Variants of a minibinder against a NIPSNAP domain-containing protein

The target is a NIPSNAP domain-containing protein from Pseudomonadota.

Target sequence: MAFFEIRQYRIRPGKMDAWLELMHSEIIPFQVTHGLVLCGSYQGEEDDSVYFWIRRFEDDAQCKKFYKDVYESDKWVNDLAPRVGEVMDRDGMVVHRVKATAMSPLQ

Starting binder: MSAEEERELVIQRHNELIEKARAIGLPESEIEEINRLFEQVLEKLRDDADKLENFRRTIEQMIRRTSPGRFRVYAAYLKYLLKQ

Every structure and outcome here comes from computational prediction, not from experiment.

What does p.Gln61Tyr/p.Val73Ile/p.Ala76Met/p.Tyr80Gln do to the starting binder? Predicted affinity falls steeply, so the start remains the incumbent, the best design so far. Binder Tyr80, in helix 4, originally lies against target Pro29, Phe30, Thr33 and Lys75, while the other three residues only graze the target. The variant cannot be placed reliably. Losing the ring is a plausible cause, though any of the mutations could contribute.

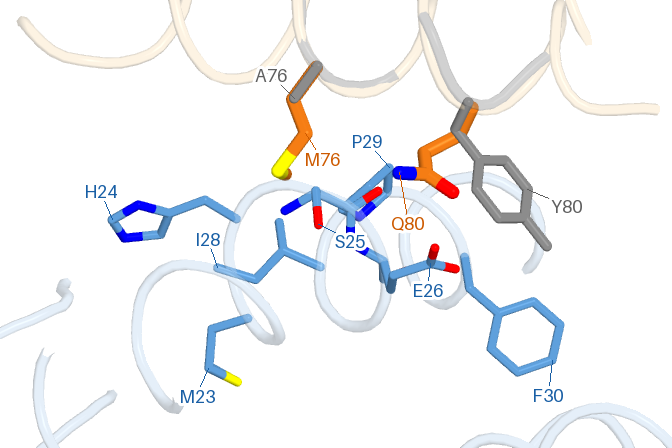
Close-up of p.Ala76Met/p.Tyr80Gln laid onto the starting pose, with old side chains gray, new ones orange, and target residues, including Pro29 and Phe30, blue. Dashes in these pictures mark polar contacts in a single prediction; the text follows the consensus of the predictions, so the two can differ.

How does p.Tyr80His/p.Leu81Val fare in helix 4? It underperforms in silico. Histidine still meets target Pro29, Phe30 and Thr33 but misses Lys75, suggesting that the smaller ring covers this patch less well. Binder position 81 brushes target Thr33 either way, and its share in the result is unknown.

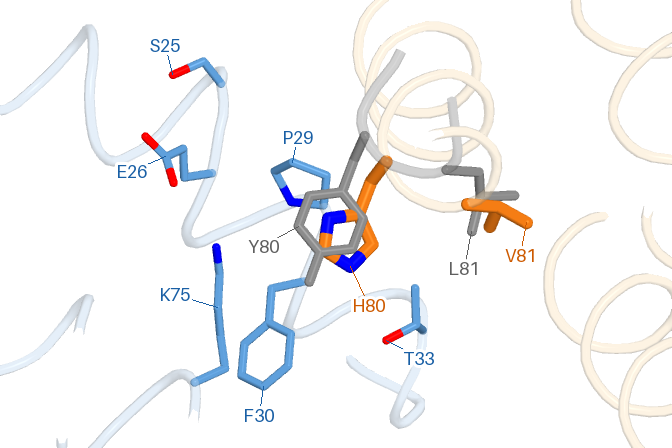
Close-up of p.Tyr80His/p.Leu81Val with target Pro29, Phe30, Thr33 and Lys75.

What about p.Met62Leu/p.Arg65Met, in helix 3 and the following loop? The pair is predicted to be deleterious. Binder position 62 loses its light touch on target Val32, and position 65 stops resting on target Val37. These losses may outweigh the relief of removing a positive charge near target Arg56.

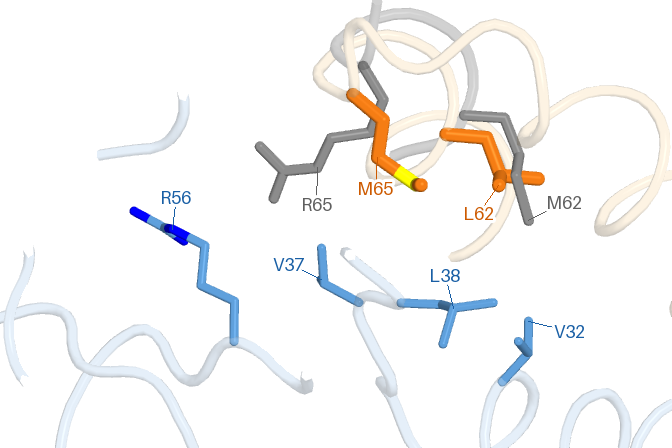
The p.Met62Leu/p.Arg65Met pair with target Val32, Val37, Leu38 and Arg56.

What happens with p.Met62Phe? Predicted affinity rises sharply, and this variant becomes the incumbent. Where methionine only grazes target Val32, phenylalanine sits against it, probably because a broad, rigid ring covers the hydrophobic valine better. Binder Arg70 also gains a hydrogen bond to the backbone of target Leu38, and binder Arg65 settles against target Arg56.

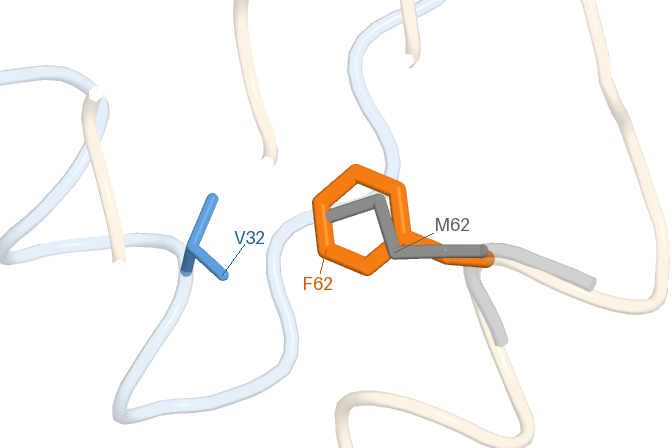
Close-up of p.Met62Phe beside target Val32.

How does helix 4 take p.Arg70Gln? Predicted affinity falls, and the incumbent stands. Arginine and glutamine both hydrogen bond to the backbone of target Leu38, so the contacts do not explain the drop.

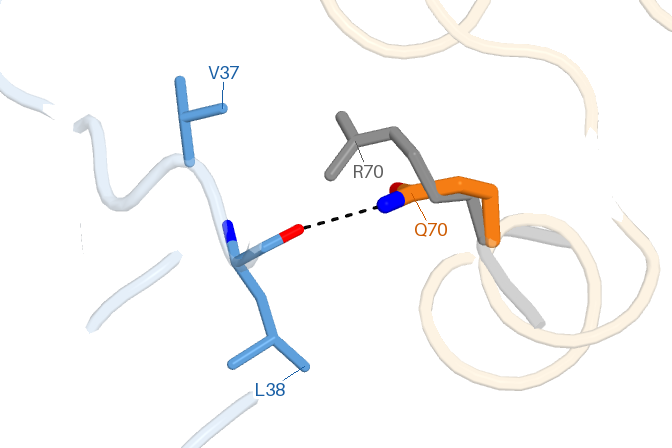
Close-up of p.Arg70Gln with target Val37 and Leu38.

What is the effect of p.Arg64Gln in helix 3? It is predicted to be neutral and is not kept. A faint contact with target Glu58 disappears, which suggests that these opposite charges contribute little.

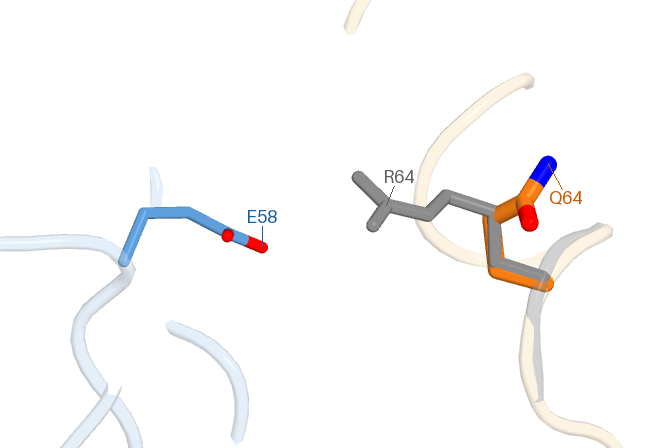
The p.Arg64Gln site and target Glu58.

How does p.Gln61Arg/p.Tyr80Trp compare? It outperforms the incumbent in silico, and both mutations are carried forward. In helix 3, binder position 61 shifts from target Val37 to Gly35. Tryptophan keeps tyrosine's partners and also reaches target Glu26, while binder Asn54 gains a hydrogen bond to target Thr33. The larger ring may bury more surface, but this trial cannot divide the credit.

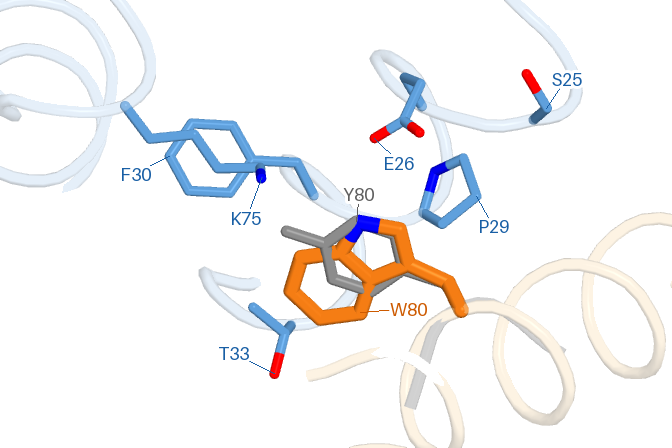
Close-up of p.Tyr80Trp with target Glu26, Pro29, Phe30, Thr33 and Lys75.

What does p.Arg65His do in the loop? Predicted affinity holds roughly steady, and arginine stays. Histidine removes the like-charge pairing with target Arg56 and only skims target Leu106, so that repulsion seems a minor burden.

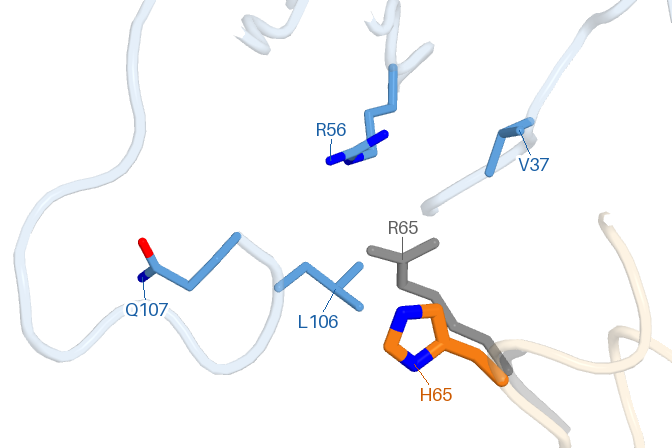
Close-up of p.Arg65His with target Val37, Arg56 and Leu106.

What comes of p.Arg70Gln/p.Trp80Tyr? It is predicted to be strongly deleterious. Binder Gln70 keeps the bond to the backbone of target Leu38, but tyrosine falls short of target Glu26. Binder Lys83 also loses a salt bridge to that glutamate, and binder Asn54 a hydrogen bond to target Thr33. These losses may add to the cost already seen for glutamine alone.

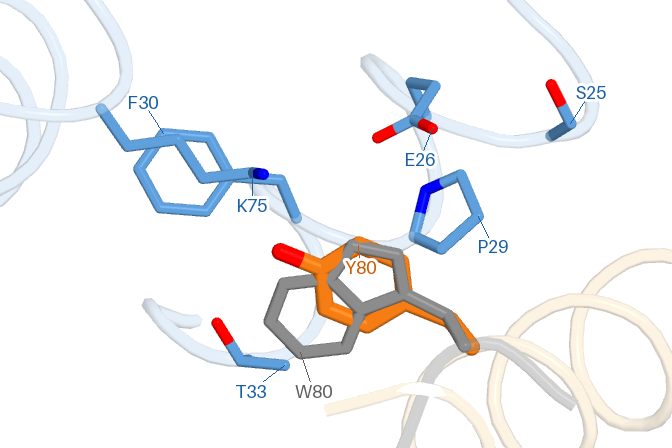
The p.Trp80Tyr site with target Glu26, Pro29, Phe30 and Thr33.

And p.Tyr77Asn/p.Trp80Ser, both in helix 4? Predicted affinity plunges, and no dependable binding arrangement emerges. In the incumbent, binder Tyr77 covers target Val32 and Thr33, next to the patch under binder Trp80. Small polar side chains probably cannot replace the surface these rings lay on the target helix.

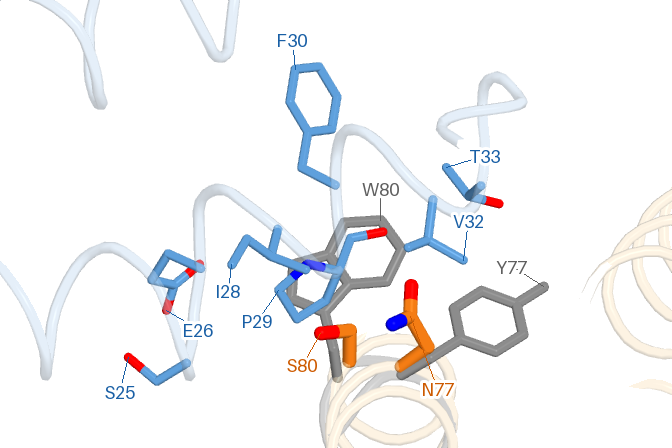
The p.Tyr77Asn/p.Trp80Ser pair laid onto the incumbent's pose, with target Pro29, Phe30, Val32 and Thr33.

How does p.Arg64Tyr fare? It underperforms badly in silico, and its position on the target becomes uncertain. Losing the faint contact with target Glu58 is an unlikely cause, since glutamine loses it harmlessly. The bulky ring may instead be hard to accommodate here.

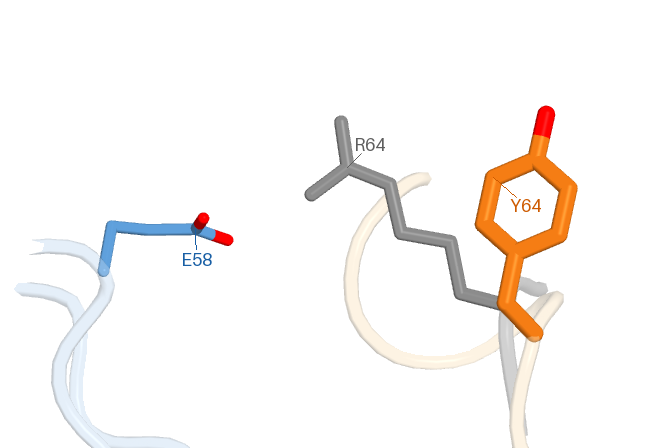
Close-up of p.Arg64Tyr with target Glu58.

What does p.Phe71Leu change? It is predicted to be neutral and is set aside. Neither side chain at this helix 4 position makes lasting contact with the target.

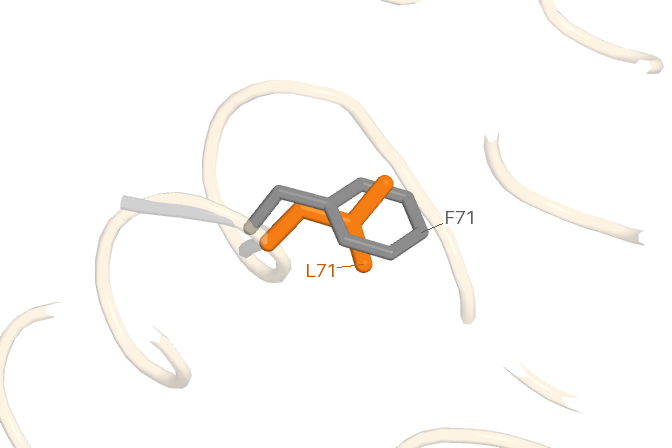
Close-up of p.Phe71Leu, with no target residue near enough to draw.

What follows from p.Leu45Phe/p.Arg61Gln/p.Phe62Met/p.Trp80Phe? Predicted affinity falls far below the incumbent's. Binder position 45, in helix 2, stays off the target, and Met62 still meets target Val32. However, position 61 leaves target Gly35, and position 80 leaves target Glu26. The binder also loses the Lys83 salt bridge and hydrogen bonds from Asn54 and Arg70. The damage looks spread out, and no single mutation can be blamed.

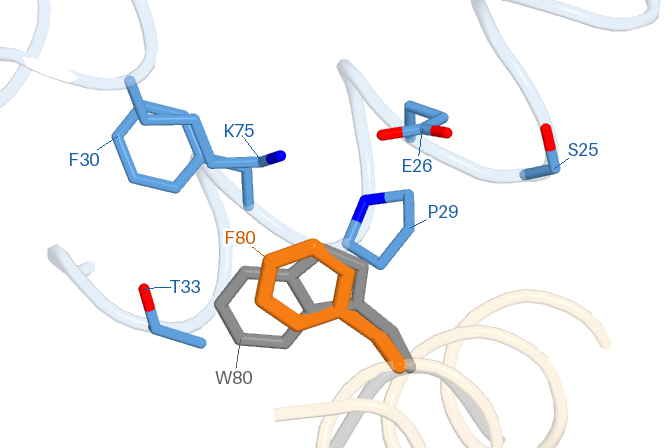
Close-up of p.Trp80Phe with target Glu26, Pro29, Phe30 and Lys75.

What about p.His14Tyr in helix 1? Predicted affinity is about unchanged, and the incumbent stays. Neither residue engages the target steadily, which fits the result.

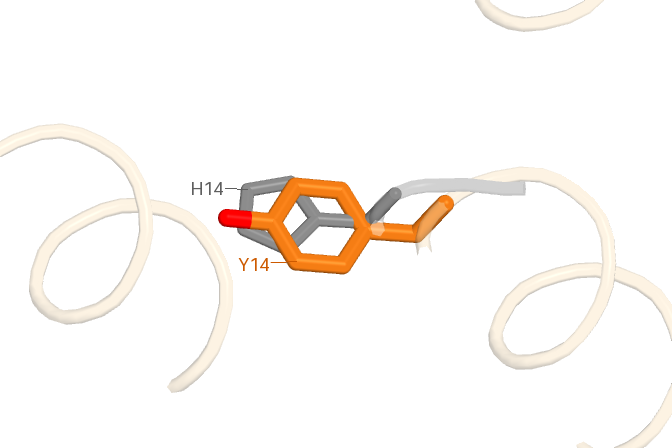
The p.His14Tyr site, with no target residue close enough to show.

How does helix 3 take p.Thr58Arg? The mutation is predicted to be deleterious. Threonine brushes target Val32, whereas arginine leans on target Thr33. Binder Tyr77 gains contact with target Pro29 and a hydrogen bond to Thr33, but binder Arg61 loses target Gly35. The long side chain may disturb its neighbour, at a cost the added contacts do not repay.

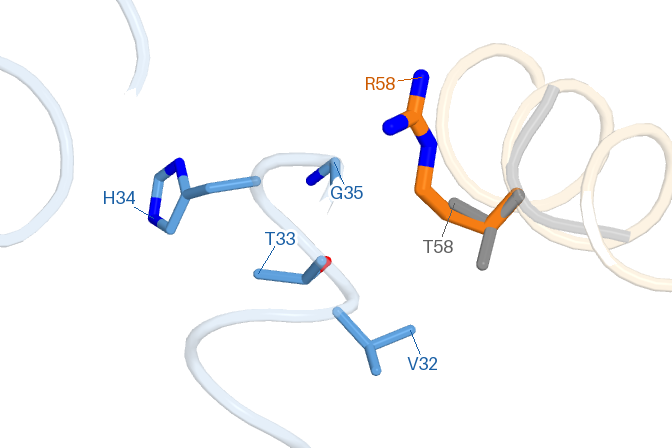
Close-up of p.Thr58Arg with target Val32, Thr33, His34 and Gly35.

What does p.Arg65Tyr/p.Trp80Lys do? It underperforms by a wide margin in silico. Binder Tyr65 nestles against target Val37, Arg56 and Leu106, replacing the like-charge pairing with a hydrogen bond. Binder Lys80, though, retains only target Pro29 and Phe30, and the binder's Lys83 salt bridge and an Asn54 hydrogen bond go. A flexible, charged chain probably replaces the ring poorly, although neither mutation is tested alone.

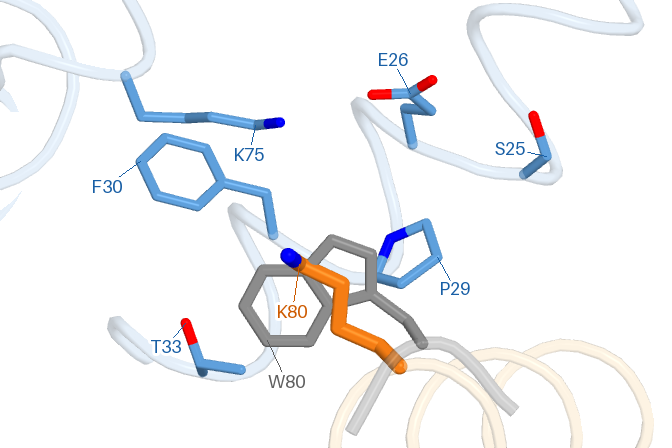
The p.Trp80Lys site with target Glu26, Pro29, Phe30 and Lys75.

What comes of p.Phe55Met/p.Arg70Gln/p.Phe71Leu/p.Trp80Tyr? Predicted affinity rises, making this variant the incumbent. Binder positions 55, in helix 3, and 71 have no stable target contact before or after. Binder Gln70 keeps the bond to target Leu38, tyrosine gives up target Glu26, and binder Asn54 loses a hydrogen bond to target Thr33, so the contacts do not explain the gain. Since p.Arg70Gln/p.Trp80Tyr by itself is predicted to be strongly deleterious, the other two mutations appear to compensate, perhaps by adjusting how the binder's helices fit together.

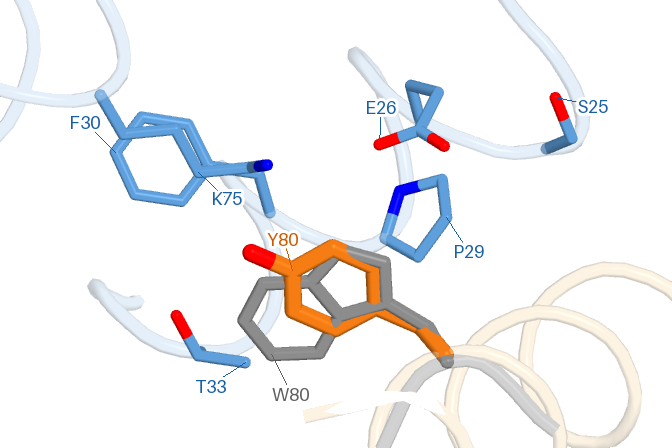
Close-up of p.Trp80Tyr with target Glu26, Pro29, Phe30, Thr33 and Lys75.

This last variant is the best overall, with predicted affinity far above that of the start. It carries p.Phe55Met/p.Gln61Arg/p.Met62Phe/p.Arg70Gln/p.Phe71Leu, with position 80 back at tyrosine.

Final binder: MSAEEERELVIQRHNELIEKARAIGLPESEIEEINRLFEQVLEKLRDDADKLENMRRTIERFIRRTSPGQLRVYAAYLKYLLKQ

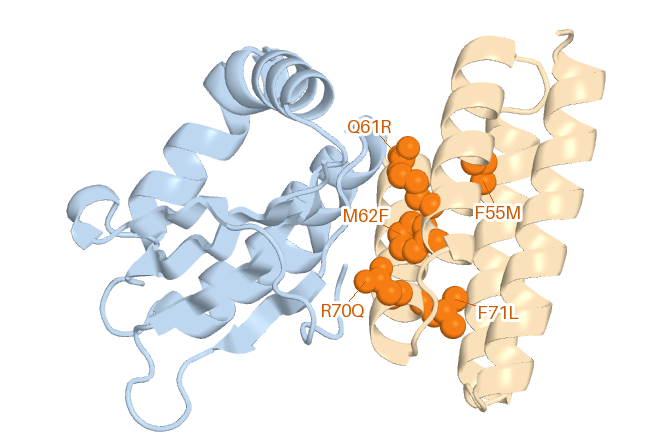
The final complex, with the target pale blue, the binder pale orange, and side chains that differ from the start as orange spheres.

What does this target want from a binder? The predictions favor aromatic side chains over the target's helical patch of Pro29, Phe30, Val32 and Thr33: phenylalanine at binder position 62, the clearest single gain, tyrosine at 77, and tyrosine or tryptophan at 80, depending on the rest of the sequence. Around them, polar residues hydrogen bond to the target backbone, with binder Asn54, Arg61, Gln70 and Lys83 reaching target Thr33, Val32, Leu38 and Ser25, respectively. At position 70, arginine is favored over glutamine when that is the only change.

The predictions disfavor tyrosine at binder position 64, arginine at 58, and variants that trade the rings at 77 or 80 for smaller polar or charged side chains, although those trades always come with other mutations. Removing the positive charge at 65 brings no computed gain. Positions 55 and 71 lie off the interface, yet together they can reverse a predicted outcome, so mutations are best judged in combination.